# Minibinder edits against the DnaA C-terminal domain protein of Brucellaceae

The target is a chromosomal replication initiator DnaA C-terminal domain-containing protein from Brucellaceae, possibly one domain of the full protein.

Target sequence: MYAAAYSRNTDRAAKALIAKRNADRIEAERERKEQLRLEAKRREQERKEAERKRQEIYHNIIASYREVGMRKADTRLSIRDIVSDAVAGTAFTFDDVVGNRRTRSMCNIRHFAVLSAWAFRPDMSLPAIGRHLGGRDHTTILHSVNLFGFESREQAAAFISLHGREATMARLSKQAA

Starting design, a 69-residue minibinder: MTPEEKFIEKLEDLYEEFMEKIGEILEEGEKTGDIEKTAMQVAGQIALFKYRVKFATKHFKEALEKEAQ

Here is the predicted structure of the unmutated complex.
């Protein structure tokens, strides 16, 4: 009688310890998952806040320019301006881009100038761009654009704006490889 | 028109077109639900606006130099 009663009491204590350990493990796992979820949410909010701050700065600059009203004017850029800017600071000129010189450095900078025209005149067709660039046909323009591997004019414009000429032209080496 | 007035008019037109394009992009993005495409189109319009302002500013500076002579 005493041995049987004693054995049941120690069995209940052992079961209680196991149940507590399992409950503690489950709770720890839930706490770990919740901490990971909160960290992920915090990082997402930080990214969103950084983006909103950049947009706010940009809109504030625009707003300060708007304080004095004026009549509408043509907003489109000329191909000459875009190409001249694309080659600025190099040994090459707009006339070199529209010409027939075929050295490697000339061809590479011409490709970038063509890409810039394509990116910053999204309203202009490939044949029209070619007509402004020494009477080049649209397949020549398309070839130059395709060397950089952008999916859209918008993507190209954003990349050029953020990273500049050197980084953009490095894509010619990557595509060639 | 003075160089200052031309410059201000140019900036107003650039801003109006930019905001119109952004509105069209966001409206279309709401219909399609394609967030990645919409974000890329917005980034492209921002890049285009910045580039146009760069040239408007350059032309303004050139006009001021010409009048000072």
């Amino acid at each position: 009688m005493y041995a049987a009663a004693y054995s049941r009491n120690t069995d209940r204590a052992a079961k209680a310890l196991i149940a507590k350990r399992n409950a503690d493990r489950i709770e720890a796992e839930r706490e770990r998952k919740e901490q990971l979820r909160l960290e992920a949410k915090r990082r997402e909010q930080e990214r969103k806040e950084a983006e909103r701050k950049r947009q706010e700065i940009y809109h504030n600059i625009i707003a300060s320019y708007r304080e004095v009203g004026m009549r509408k004017a043509d907003t489109r850029l000329s191909i000459r301006d875009i190409v001249s800017d694309a080659v600025a600071g190099t040994a090459f000129t707009f006339d070199d881009v529209v010409g027939n010189r075929r050295t490697r450095s000339m061809c590479n900078i011409r490709h970038f100038a063509v890409l810039s025209a394509w990116a910053f005149r999204p309203d202009m067709s490939l044949p029209a761009i070619g007509r402004h660039l020494g009477g080049r046909d649209h397949t020549t323009i398309l070839h130059s654009v395709n060397l950089f591997g952008f999916e859209s004019r918008e993507q190209a414009a954003a990349f050029i704006s953020l990273h500049g000429r050197e980084a953009t032209m490095a894509r010619l080496s990557k595509q060639a490889a | 028109m003075t160089p200052e007035e031309k410059f201000i008019e140019k900036l107003e037109d650039l801003y109006e077109e930019f905001m119109e394009k952004i509105g069209e992009i966001l409206e279309e993005g709401e219909k399609t639900g394609d967030i990645e495409k919409t974000a890329m189109q917005v980034a492209g319009q921002i890049a285009l606006f910045k580039y146009r302002v760069k040239f408007a500013t350059k032309h303004f500076k050139e006009a001021l130099e010409k009048e000072a002579q």

The site spans both loops and helices. Initially, binder helix 1 follows the target from M70 to T75, while helix 2 covers hydrophobic target residues L77, I82 and F120, acidic D81 and D85, and the helix carrying A157. All structures and outcomes here are computed, not measured, with each edit judged at its predicted interface.

## Trial 1: E5M, L48T, F49I

After E5M, L48T and F49I, the binder is predicted to hold the target more loosely than the starting design, which stays the incumbent. Binder L48 originally rests against target F120 and P122, while binder E5 and F49 have no steady partners. The variant cannot be placed reliably. Replacing leucine with shorter, polar threonine is a plausible cause, but the edits are not separated.

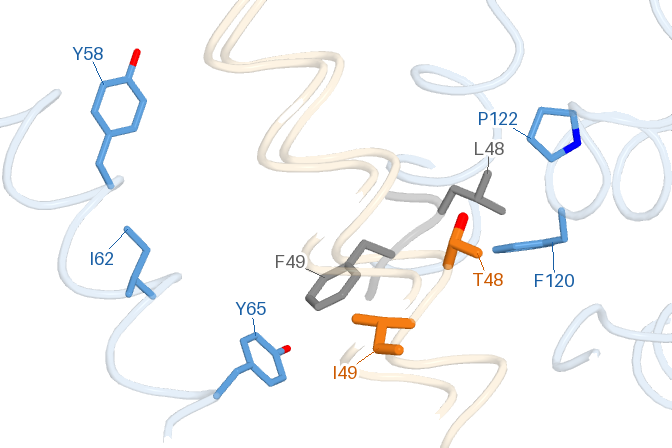
L48T and F49I with target Y58, I62, Y65, F120 and P122, showing old side chains in gray, new ones in orange and target residues in blue. These views use one predicted model apiece and draw its polar contacts as dashes; only those that persist from model to model count as bonds in the text.

## Trial 2: Y51W

Y51W, compared with the incumbent, is predicted to reduce affinity for the target. On binder helix 2, Y51 nestles among target L77, I82, D85 and F120 and hydrogen-bonds to D85. With tryptophan, the binding arrangement becomes uncertain. Its larger ring, lacking the hydroxyl, probably suits this spot poorly. Tyrosine stays.

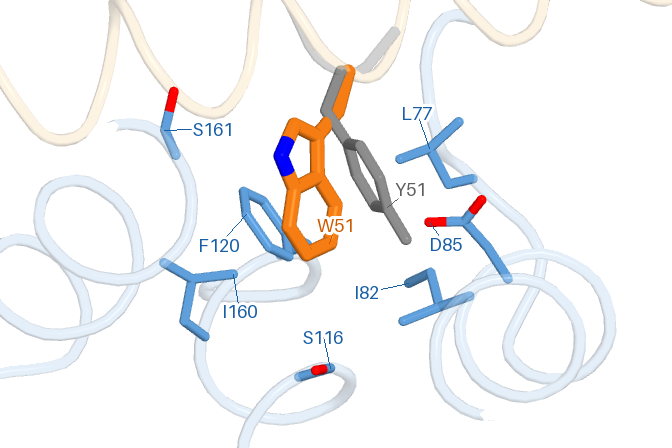
Y51W laid onto the earlier pose, with target L77, I82, D85 and F120.

## Trial 3: R52Q

Assuming the binder acquires R52Q, the complex is expected to be more stable. On helix 2, arginine contacts target T75 and L77 and hydrogen-bonds to the T75 backbone. Glutamine keeps that bond and the L77 contact as the pose shifts. A neutral side chain may settle more easily beside this loop. The variant becomes the incumbent.

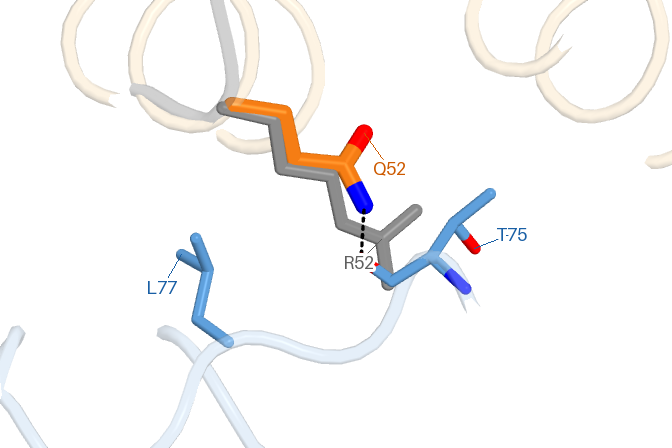
R52Q with target T75 and L77, the old binder laid onto the new pose.

## Trial 4: K50Q

Entry for K50Q: relative to the incumbent, predicted binding is essentially unchanged. Both lysine and glutamine at this helix 2 position hydrogen-bond to target S161, suggesting that the charge is dispensable. The edit is not kept.

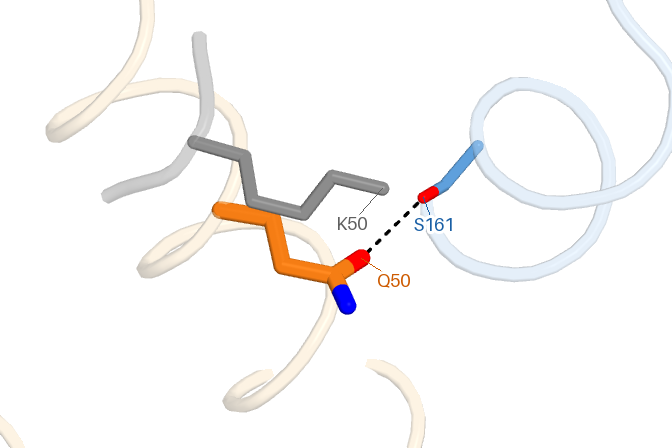
K50Q with target S161.

## Trial 5: E9V

After E9V, the modelled binder grips the target more tightly than the incumbent does. On helix 1, glutamate only grazes target R71, whereas valine sits against target Y65. The pose shifts, bringing binder M1, E5 and I8 against target Y65, I61 and Y58, respectively. A nonpolar side chain likely helps helix 1 lie along this hydrophobic surface. E9V is carried forward.

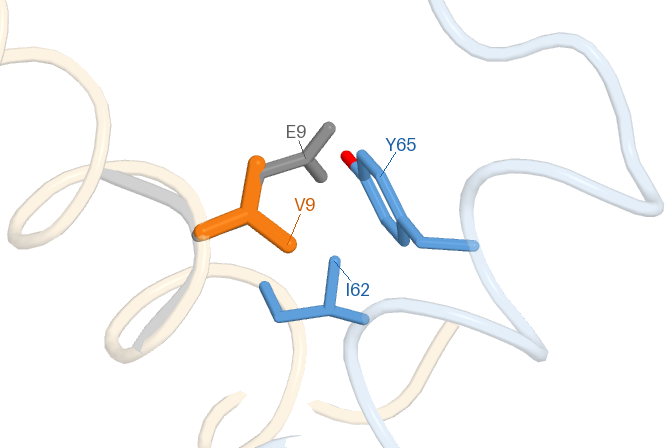
E9V with target I62 and Y65, the old binder laid onto the new pose.

## Trial 6: Y51L

Y51L is predicted to reduce affinity sharply compared with the incumbent. Leucine still touches target L77 and F120 but gives up I82 and D85, including the hydrogen bond. Binder E16 also loses its salt bridge to target K72, and binder L48 parts from target F120. Hydrophobicity alone apparently cannot replace tyrosine's reach and hydroxyl. The incumbent stands.

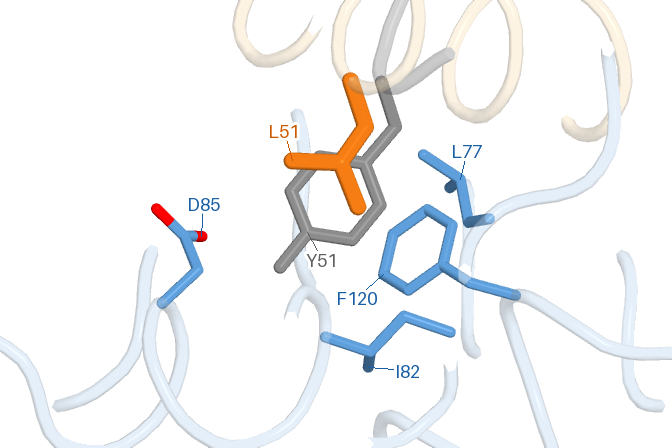
Y51L with target L77, I82, D85 and F120.

## Trial 7: A47T

If the binder acquires A47T, the complex is expected to be far less stable. On helix 2, alanine lies against target A157, and with threonine no dependable placement emerges. The helices may approach too closely here to admit a branched, polar side chain. Alanine stays.

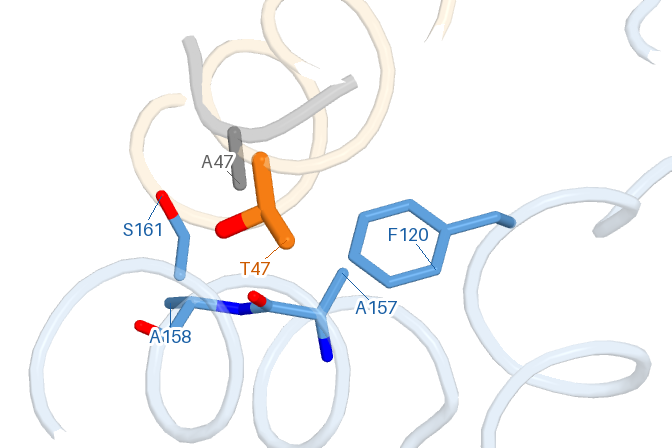
A47T laid onto the earlier pose, with target F120, A157, A158 and S161.

## Trial 8: L48A

Entry for L48A: relative to the incumbent, computed binding deteriorates greatly. Binder L48 leans on target F120, and the alanine variant finds no convincing fit. A methyl group is probably too short to cover the aromatic ring, consistent with the suspicion about L48T in trial 1. The edit is dropped.

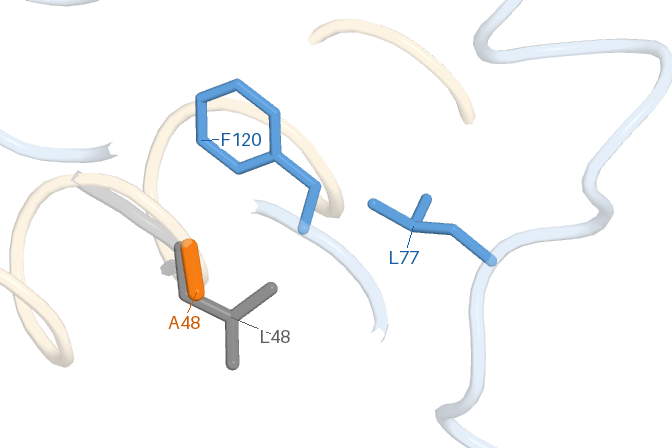
L48A laid onto the earlier pose, with target L77 and F120.

## Trial 9: Y51G

After Y51G, the binder is predicted to hold on far more loosely than the incumbent. Glycine removes the side chain that meets target L77, I82, D85 and F120, and the binder's position becomes uncertain. An empty space is the likely cost, perhaps compounded by glycine's tendency to destabilize helices. Tyrosine is retained.

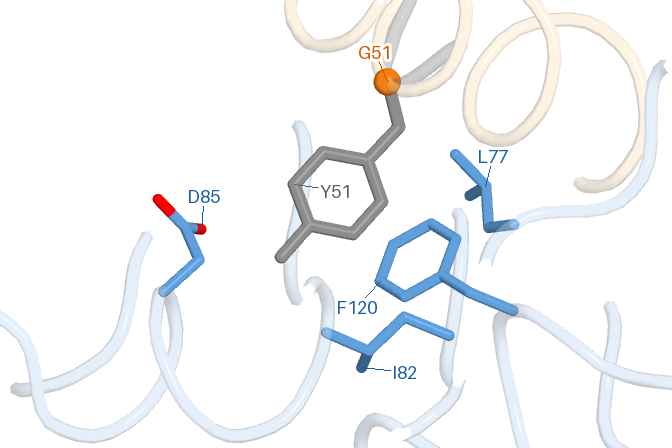
Y51G laid onto the earlier pose, with target L77, I82, D85 and F120.

## Trial 10: Q52Y

Q52Y is predicted to roughly preserve the incumbent's affinity. Tyrosine lies along target T75, R76 and L77, and hydrogen-bonds to the backbone of target F120 instead of T75. Binder L48 gains target P122, but binder E5 leaves target I61 and binder H59 loses its hydrogen bond to target D81. These exchanges seem to cancel, and glutamine stays.

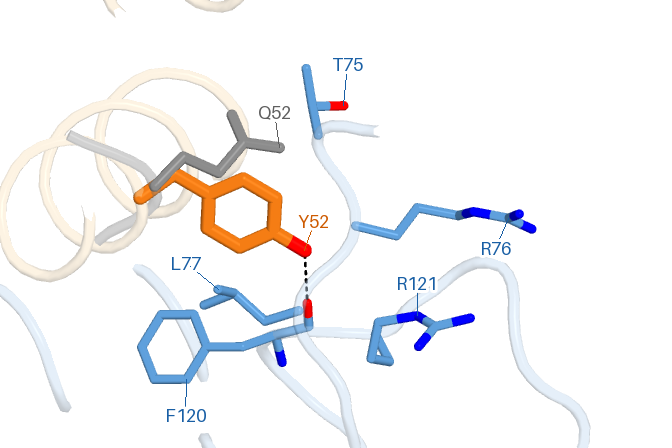
Q52Y with target T75, R76, L77, F120 and R121.

## Trial 11: E12I

Assuming the binder takes on E12I, the modelled complex is about as stable as before. On helix 1, glutamate touches target Y58 and I62 and hydrogen-bonds to Y58. Isoleucine has no lasting partner, and binder I8 also leaves Y58, so these interactions appear to contribute little overall. The incumbent stands.

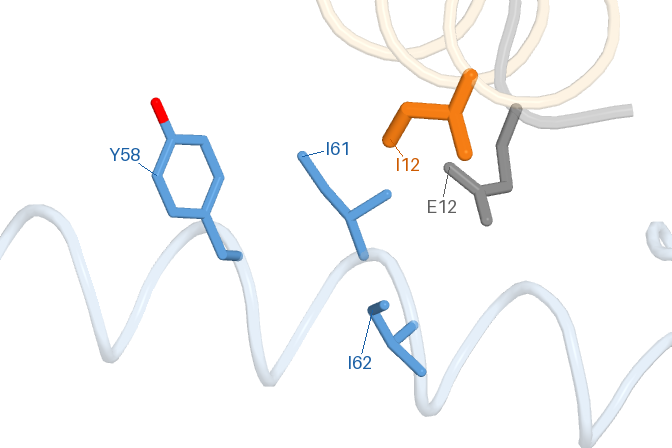
E12I with target Y58, I61 and I62.

## Trial 12: E12M, E16D, Q52N

Entry for E12M, E16D and Q52N: predicted binding deteriorates relative to the incumbent. Binder M12 meets target Y65 in place of Y58 and I62. Also on helix 1, D16 trades a salt bridge with target K72 for a hydrogen bond to Y65. Binder N52 keeps target L77 but loses the T75 backbone bond, and several other contacts rearrange. The shorter side chains at 16 and 52 may lack reach, though no edit can be singled out. None is kept.

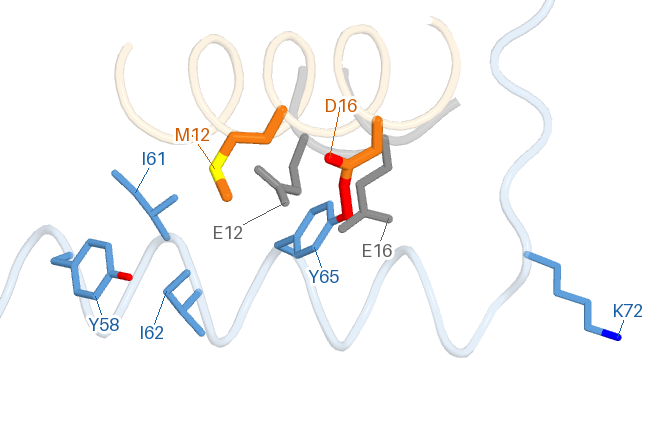
E12M and E16D with target Y58, I61, I62, Y65 and K72.

## Trial 13: D13A

After D13A, the binder is predicted to hold the target more tightly than the incumbent does. On helix 1, aspartate contacts target K72 and hydrogen-bonds to the target A73 backbone. Alanine instead bonds through its own backbone to target Y65. Binder M1 leaves Y65, and binder E16 loses its salt bridge to K72. The contacts do not readily explain the gain, though removing a partly buried charge might. D13A is carried forward.

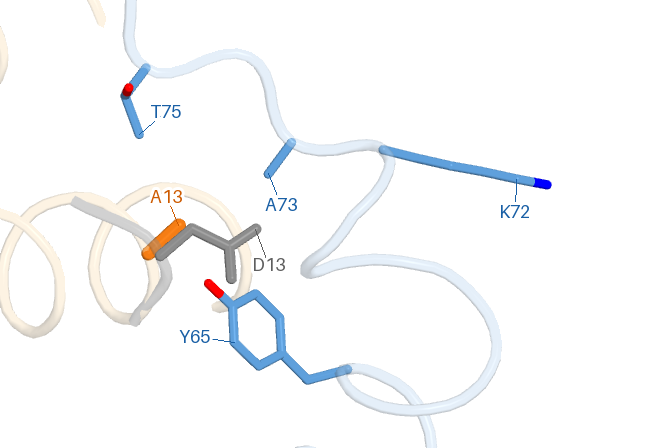
D13A with target Y65, K72, A73 and T75.

## Trial 14: Q41K, Q45N, K54F

Q41K, Q45N and K54F together are predicted to enhance affinity over the incumbent. All lie on helix 2. Binder K41 rests against target E154, which Q41 only skimmed, and binder N45 brushes it where Q45 had no steady contact. Binder F54 gives up lysine's salt bridge and scarcely reaches target D85. Binder E5 and L48 gain target Y65 and P122, respectively. A positive charge near E154 may help, but the credit belongs to the group, which joins the incumbent.

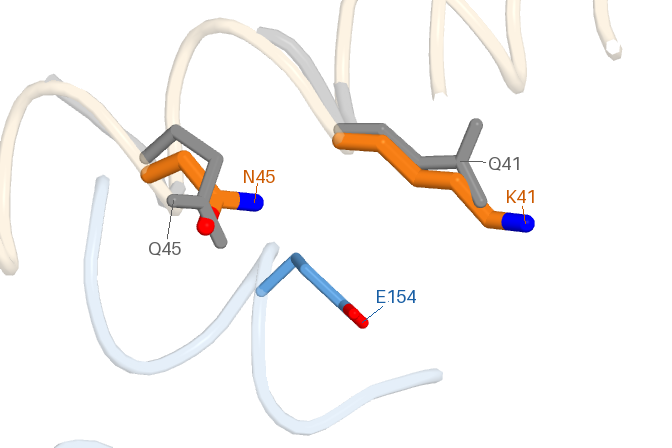
Q41K and Q45N with target E154.

## Trial 15: A13S

If the binder acquires A13S, the complex is expected to remain about as stable. In the current incumbent, alanine only lightly touches target A73 and T75. Serine contacts A73 and hydrogen-bonds to its backbone. Binder V9 and K10 gain target K72 and A73, respectively, while binder E5 loses target Y65. The trade appears even, and alanine stays.

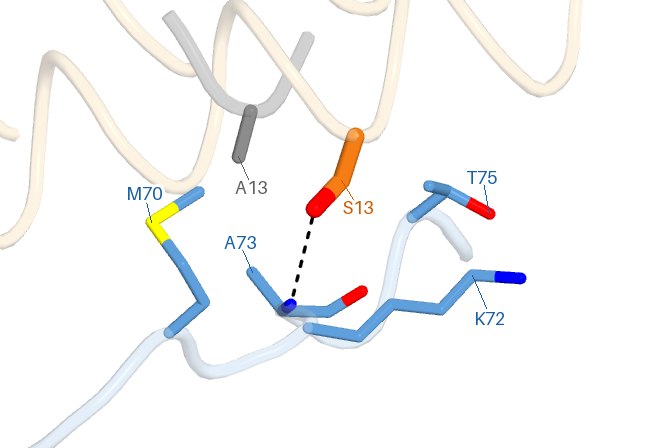
A13S with target M70, K72, A73 and T75.

## The resulting design

The best design comes from trial 14 and carries E9V, D13A, Q41K, Q45N, R52Q and K54F. Its predicted binding is far better than the starting design's, and its interface is modelled with confidence.

Final sequence: MTPEEKFIVKLEALYEEFMEKIGEILEEGEKTGDIEKTAMKVAGNIALFKYQVFFATKHFKEALEKEAQ

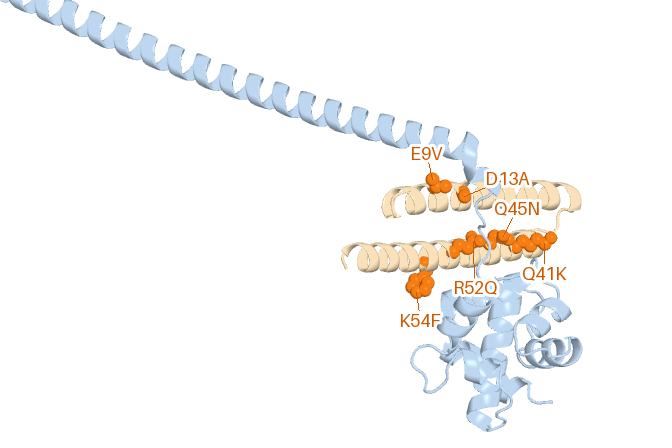
The whole final complex, with the target pale blue, the binder pale orange and side chains that differ from the start as orange spheres.

## What this target wants

The predictions favor a closely fitted core on binder helix 2: small alanine at 47 against target A157, leucine at 48 over target F120 and P122, and tyrosine at 51, spanning target L77, I82 and F120 while bonding to D85. Beside the target's T75 loop, binder position 52 does better with neutral glutamine than arginine, and tyrosine serves about equally. Binder K41, N45 and F54 are favored as a set.

On helix 1, the predictions favor nonpolar valine at 9 against target Y65 and M70, and small, uncharged alanine or serine at 13. Binder positions 12 and 50 tolerate the single edits tried.

The predictions argue against the original acidic residues at binder positions 9 and 13, threonine at 47, a shortened side chain at 48, and tryptophan, leucine or glycine at 51.